A methionine on a helix of the target sat in the middle of this binding site, with an aspartate one turn before it and a glutamine one turn after. The target was an FCP1 homology domain-containing protein from Candidatus Lambdaproteobacteria, and the design was a 65-residue minibinder. All structures and outcomes here were computed, not measured.

Target sequence: MKPTVLALDLEGTLFARQGRLIIPRPGLHDFLEFCFKQFERVVVYTLLSADSALMVVQSLVESGAAPKVFLEQFEYIEGPGGYKDLNSVENADEVWLVDDSPSVIHPEQRDRWIPIQSYRPPPQYSSFGETVAPIDSELSRVQSLLETRLLAK

Starting binder: DKKDKEDKEFIEIVFENSKDPEKFLEFLEDLLELYKKRGKPKLARIVERNIRLFKKLMKEKKEKQ

Structure prediction before any mutation:
Amino acid sequence: MKPTVLALDLEGTLFARQGRLIIPRPGLHDFLEFCFKQFERVVVYTLLSADSALMVVQSLVESGAAPKVFLEQFEYIEGPGGYKDLNSVENADEVWLVDDSPSVIHPEQRDRWIPIQSYRPPPQYSSFGETVAPIDSELSRVQSLLETRLLAK
Amino acid sequence: DKKDKEDKEFIEIVFENSKDPEKFLEFLEDLLELYKKRGKPKLARIVERNIRLFKKLMKEKKEKQ
């Protein structure tokens, strides 16, 4: 029996690009540890090319923002333009997709989509010279939702 | 094309944000060996391309100094 495959978007979901910076989403490391512990297969499904996706993940792991398992078990599906068809994920009985963009969700597969707000980090400096960031807890919320869905299986 | 231009930009951003590009290159070379050992030739080729681009950027930065 093949377990559920978790598909993860990258930009806007796990990190954000702000100018010439790659900013990991708050709670990223713990979220990814949960994902790789609870799902036998975690797949990056992104509109980034394979080269860019792997380079970003390499950067996140090297900096300690993501766990080493993200690279050790790295699996990638390049989005084809248009919908991210979850039936294209090979050897999977069921696929759940965490993605911030409704436009990539196949209309017949919305029940397998786990929506997440686009990550919009604050400017990296405030007028005080300190970063003042609003709380972003979306990865924690999505983790709780995934825990609930896994229990209901 | 647009995807190739975006790829080059992301690699440059990662290089610019690296505190220690030599150590990051060592990390990439270790990853290449991991993917070869696990029989992941597609991923190994991607890492090889990234290593080549990272080395090119390191050379260009050294020449500007």

That methionine was Met55. Binder helix 1 ran past it from target Ser49 to Arg20, helix 2 covered target Gln58, Glu62 and Leu71, and helix 3 lay against target Ala50, Asp51 and Leu54. Each variant was made by mutating the best design so far, initially this starting binder.

The predicted affinity with I13T and I46M trailed that of the start by a wide margin. Thr13 kept target Arg20 and Ile22 but lost Arg17, while Met46 kept target Ala50 and Leu54 but lost Asp51. Binder Glu9 and Glu12 also lost their salt bridges to Arg20. A smaller, more polar threonine may have covered that patch poorly, though neither mutation was tried alone.

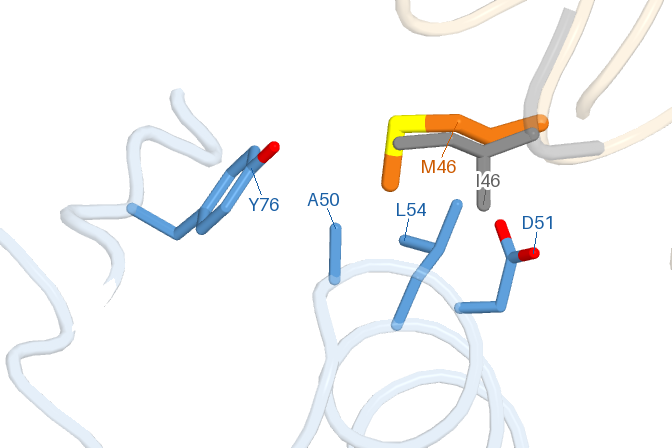
I46M beside target Ala50, Asp51 and Leu54, with the old side chain gray, the new one orange and target residues blue. Here and below, any dashes link polar atoms that lie close in one sampled model; the description keeps to bonds found in a majority of the models.

Modelling D7R with V14N suggested far poorer binding. Asp7 had hydrogen-bonded to target Ser49 and Ser52, whereas Arg7 paired with target Asp51 and touched Met55. Asn14 hydrogen-bonded to target Ser59 but gave up valine's contact with Met55. Turning a like-charge pair into a salt bridge was evidently not enough to offset the other changes.

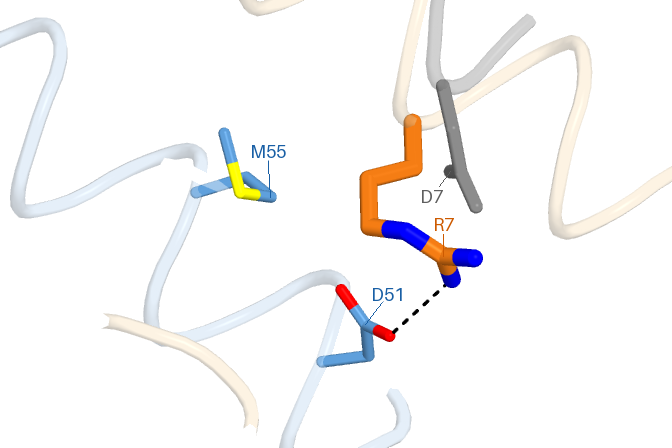
D7R with target Asp51 and Met55, the old binder overlaid on the new pose.

What E9W and R49K did to predicted binding was essentially nothing, so neither was kept. Trp9 still lay against target Arg17, without glutamate's salt bridges to Arg17 and Arg20, and Lys49 preserved the bridge to target Asp51. A new bridge from binder Glu6 to Arg17 may have compensated.

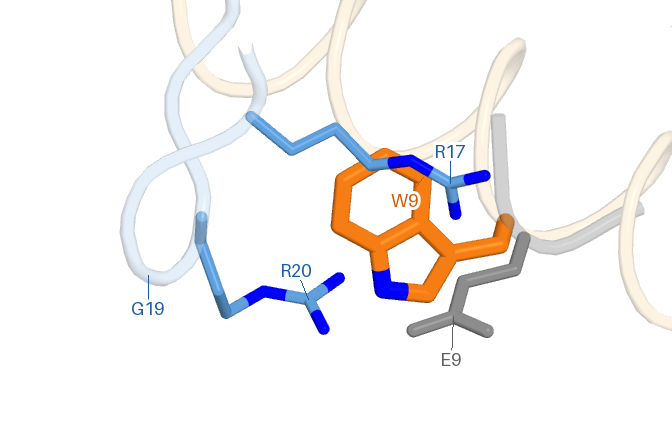
E9W near target Arg17, Gly19 and Arg20.

With E16I and L28R, computed binding deteriorated sharply. Ile16 touched target Arg20 but could not pair with its charge as glutamate had. Arg28 kept leucine's contact with target Gln58, adding a hydrogen bond there and a salt bridge to Glu62, yet binder Phe24 lost target Met55 and Ser59. The new polar links may have come at the expense of neighboring packing.

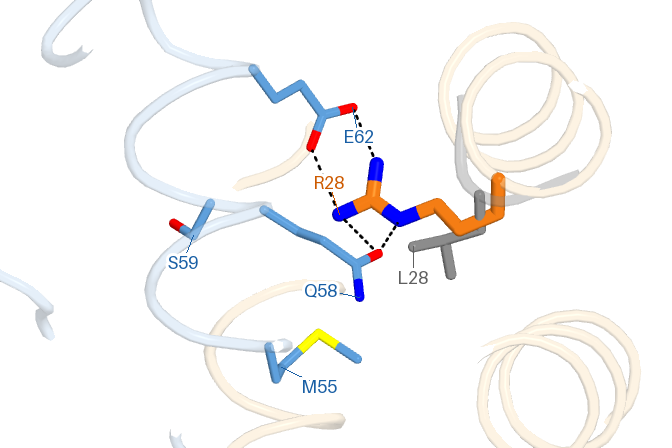
L28R among target Met55, Gln58, Ser59 and Glu62.

If tested, E6D with L31R was expected to come out behind the best design so far. Position 6 only grazed the target with either acid. Leu31 had lain against both target Gln58 and Leu71, and Arg31 kept only Leu71, suggesting that a compact hydrophobic residue fitted there better.

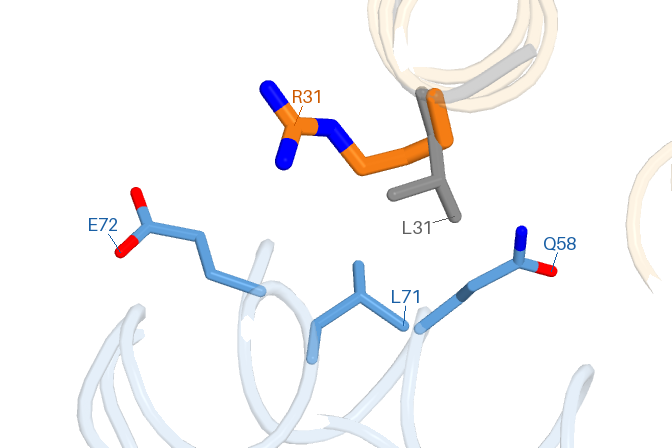
L31R beside target Gln58, Leu71 and Glu72.

The modelled affinity with K3H and E9P roughly equalled that of the start, which stayed in place. His3 lost lysine's salt bridge to target Glu78, Pro9 let go of both target arginines, and binder Asp7 lost its serine hydrogen bonds along with its unfavorable closeness to target Asp51. Proline also tends to disturb helices. The contacts did not explain why all this cost so little.

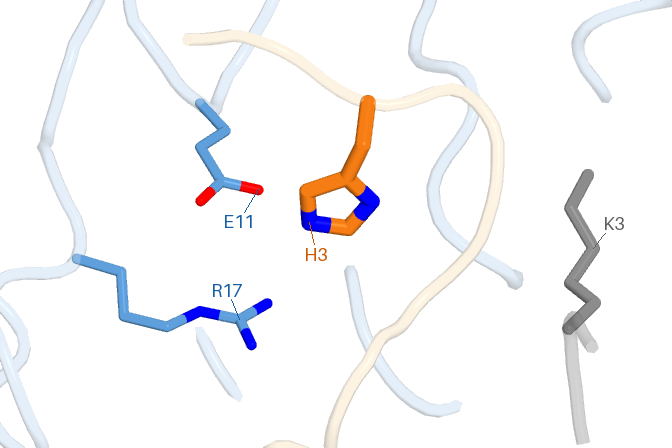
K3H with target Glu11 and Arg17, the old binder overlaid on the new pose.

Evaluating V47Y with N50E pointed to much poorer predicted binding. Val47 had just brushed target Leu54 and Gln58, and Asn50 had rested on target Met55. The variant could not be placed reliably on the target, so crowding by tyrosine, or repulsion between glutamate and target Asp51, remained guesses.

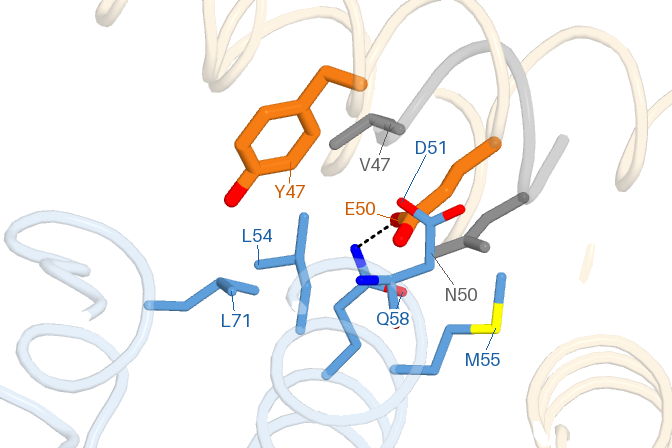
N50E and V47Y with target Asp51, Leu54, Met55, Gln58 and Leu71.

What D7Q and N50M did to modelled binding was reduce it greatly. Gln7 touched target Asp51 instead of hydrogen-bonding to the two serines. Met50 reached target Gln58 as well as Met55, but binder Phe24 lost Met55, and binder Phe27 lost target Gln58 and Glu62. Either the missing hydrogen bonds or the looser fit of helix 2 could have been responsible.

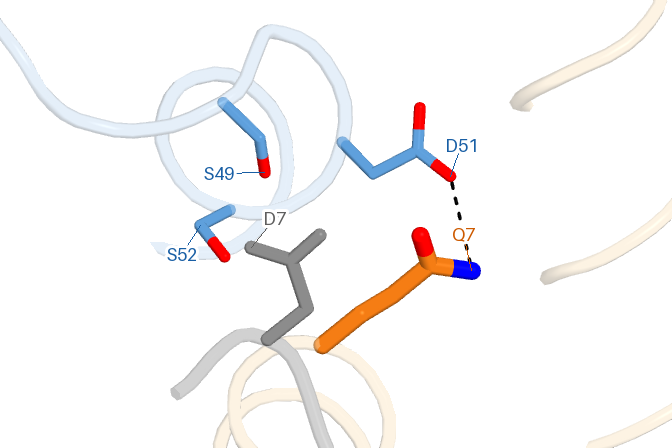
D7Q beside target Ser49, Asp51 and Ser52.

With F10M and N50H, predicted binding improved, and both mutations were carried forward. Phe10 had spread across target Phe15, Arg17, Ile22, Leu48, Ser52 and Val56, whereas Met10 settled on Ser52, Met55 and Val56. His50 kept asparagine's contact with Met55, added target Leu54, and hydrogen-bonded to target Asp51 and Gln58. A ring that can both pack and hydrogen-bond plausibly suited this mixed surface, but the credit belonged to the pair.

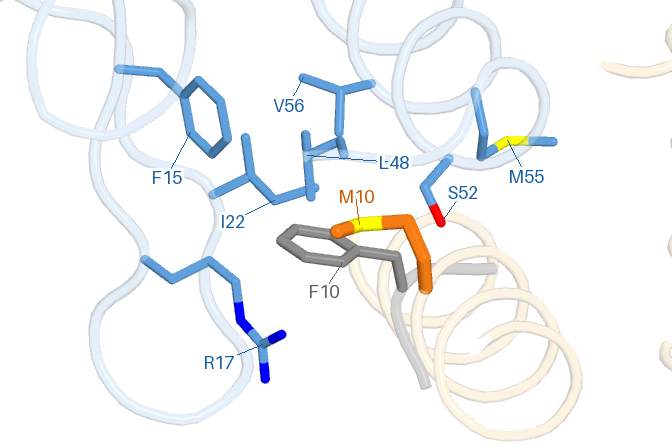
F10M among target Phe15, Arg17, Ile22, Leu48, Ser52, Met55 and Val56.

In a test, N17E with R38V was expected to finish level with this new best design, and it was not kept. Asn17 had hydrogen-bonded to the backbone of target Arg20 and Ile22. Glu17 retained the Ile22 bond and lay against target Leu21 and Ile22. Val38 lost arginine's hydrogen bond to the target Glu72 backbone, which therefore looked dispensable.

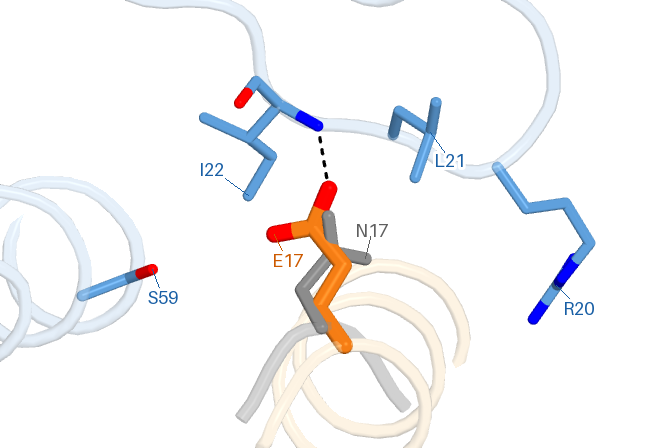
N17E near target Arg20, Leu21, Ile22 and Ser59.

The computed affinity with E16R and V47L fell far short of the best design so far. Arg16 lost glutamate's salt bridge to target Arg20, while Leu47, like valine, only skimmed target Leu54 and Gln58. Along helix 1, binder Asp7, Met10 and Ile13 each lost contact with part of the site. A positive charge near Arg20 was a likely culprit, although extra bulk at 47 could also have shifted the helices.

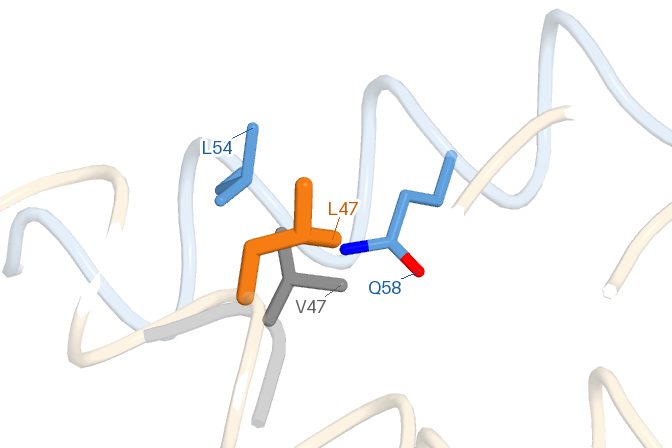
V47L beside target Leu54 and Gln58.

Modelling R49Q with H50E suggested about the same binding, so Arg49 and His50 stayed. Gln49 lost the salt bridge to target Asp51, and of histidine's contacts Glu50 kept only the hydrogen bond to target Gln58. Gains elsewhere, including a bridge from binder Glu12 to target Arg20, may have balanced this. Tolerance of Glu50 here cast more suspicion on the earlier V47Y, though the backgrounds differed.

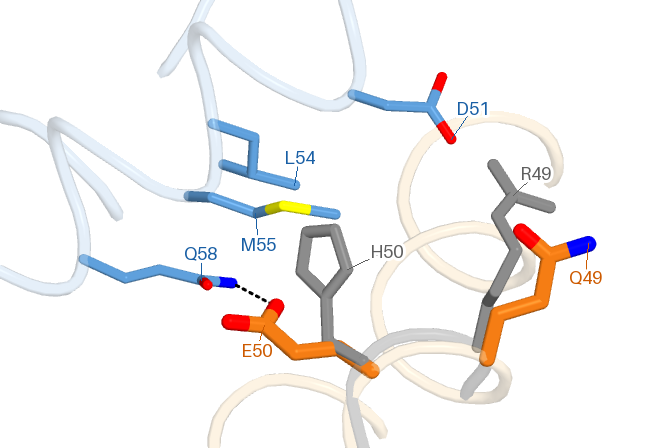
H50E and R49Q with target Asp51, Leu54, Met55 and Gln58.

The effect of V14Y and R38K was to cut predicted binding heavily. Lys38 preserved the hydrogen bond to the target Glu72 backbone. Tyr14 kept target Ser59 but lost Met55, binder Met10 came away from target Ser52 and Val56, and binder Asn17 lost its bond to target Ile22. The simplest inference was that tyrosine was too large for valine's place and pushed helix 1 away.

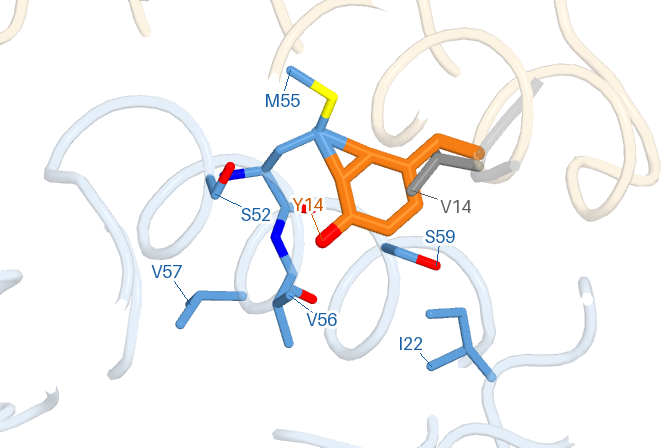
V14Y among target Ile22, Ser52, Met55, Val56 and Ser59.

For D7N with I13W, modelled binding deteriorated badly. Asn7 touched target Ser52 but made neither of aspartate's hydrogen bonds. Trp13 held target Arg20 but lost Ile22, as did binder Asn17. Both mutations were suspects, since one removed a charged hydrogen-bond acceptor and the other put a large ring where isoleucine had fitted.

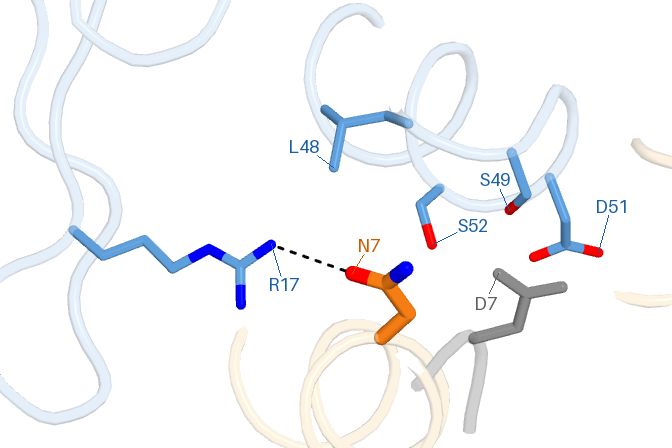
D7N near target Leu48, Ser49, Asp51 and Ser52.

If tested, I11M with I46M was expected to come out ahead, and it became the best design so far. Met11 lay on target Met55 and Met46 on target Ala50, Asp51 and Leu54, just as the isoleucines had. Elsewhere, binder Lys3 gained contact with target Ser49, and binder Glu12 and Glu16 engaged target Arg20 more fully. Flexible methionines may have let the helices settle better, though their own contacts did not explain the gain. This also made I13T the likelier problem in the first variant.

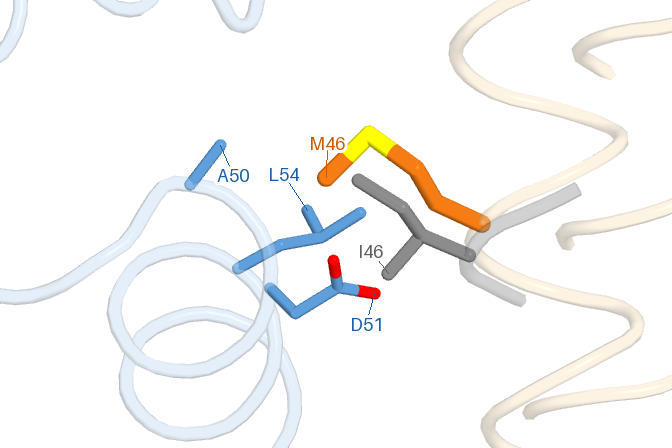
I46M against target Ala50, Asp51 and Leu54.

The predicted affinity with K3L and F24Y about matched the best design so far, and neither was adopted. Leu3 touched target Asp51 and Met55 in place of Ser49. Tyr24 kept phenylalanine's contacts with target Gln58, Ser59 and Glu62 and added a hydrogen bond to the Ser59 backbone, which perhaps only repaid the cost of taking its hydroxyl out of water.

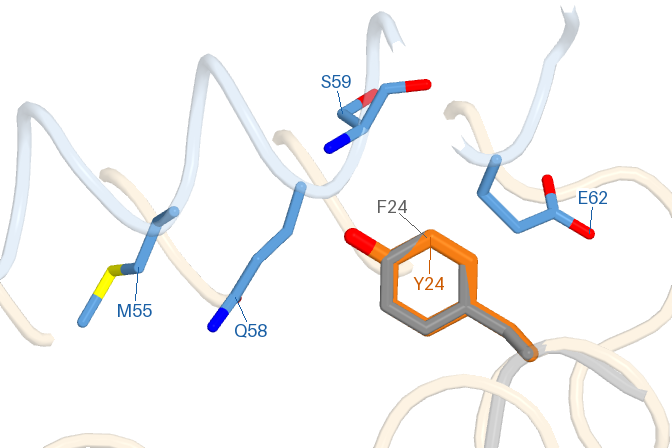
F24Y beside target Met55, Gln58, Ser59 and Glu62.

Calculations on R38I with L53K suggested unchanged binding, so the design stayed as it was. Arg38 by then only brushed target Glu72, as did Ile38, and Lys53 lost leucine's faint contact with target Met55. Both positions seemed too peripheral to matter much.

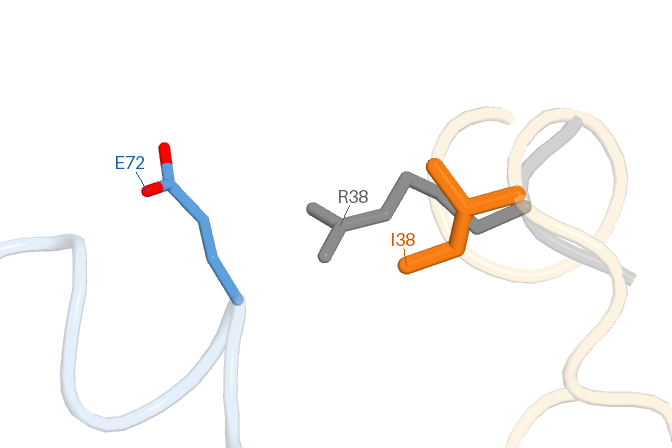
R38I near target Glu72.

What F27Y and the reversion M46I did to predicted binding was reduce it. Tyr27 kept target Val61 and Leu71 but exchanged Gln58 and Glu62 for Lys68. Binder Leu31 also lost Gln58, and binder Tyr35 no longer packed against Leu71. Ile46 touched the same residues as methionine. The hydroxyl may have displaced helix 2, but undoing part of the previous improvement could also have contributed.

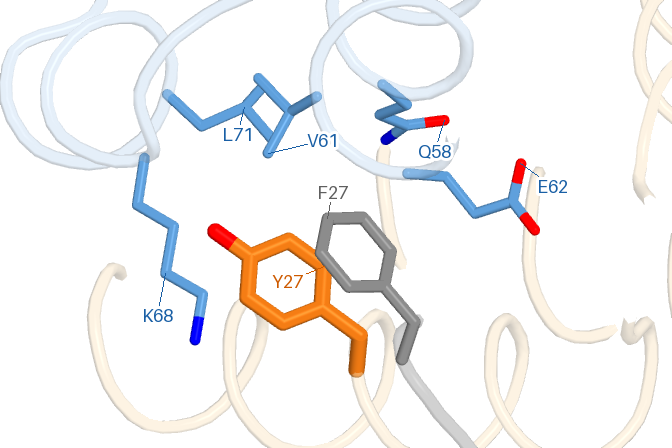
F27Y among target Gln58, Val61, Glu62, Lys68 and Leu71.

The best design overall carried F10M, I11M, I46M and N50H. It was predicted to bind far better than the start, with a confidently modelled interface.

Final binder: DKKDKEDKEMMEIVFENSKDPEKFLEFLEDLLELYKKRGKPKLARMVERHIRLFKKLMKEKKEKQ

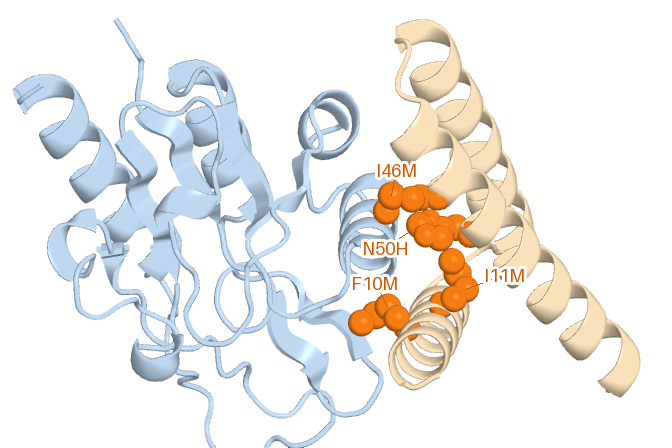
The whole final complex, with the target pale blue, the binder pale orange and side chains that differ from the start as orange spheres.

The predictions favored nonpolar, adaptable side chains around target Met55 and its helix: methionines at binder positions 10, 11 and 46, a small valine at 14, and beside them a histidine at 50 reaching target Asp51 and Gln58. All mutations came in pairs, so each individual preference remained an inference. On helix 2, the favored design kept an aromatic ring at 24, along with Phe27, Leu28 and Leu31, around target Gln58. On helix 1, it kept Asp7 by the target serines, Ile13 on target Ile22, and Glu16 opposite target Arg20.

Binder positions 3, 9, 17, 38, 49 and 53 tolerated change. The predictions went against variants that replaced Asp7 or Glu16, put polar or bulky residues at 13 or 14, enlarged Val47, or swapped Leu28 or Leu31 for arginine. On the whole, they favored preserving the fit of the helices over adding a salt bridge or hydrogen bond that disturbed it.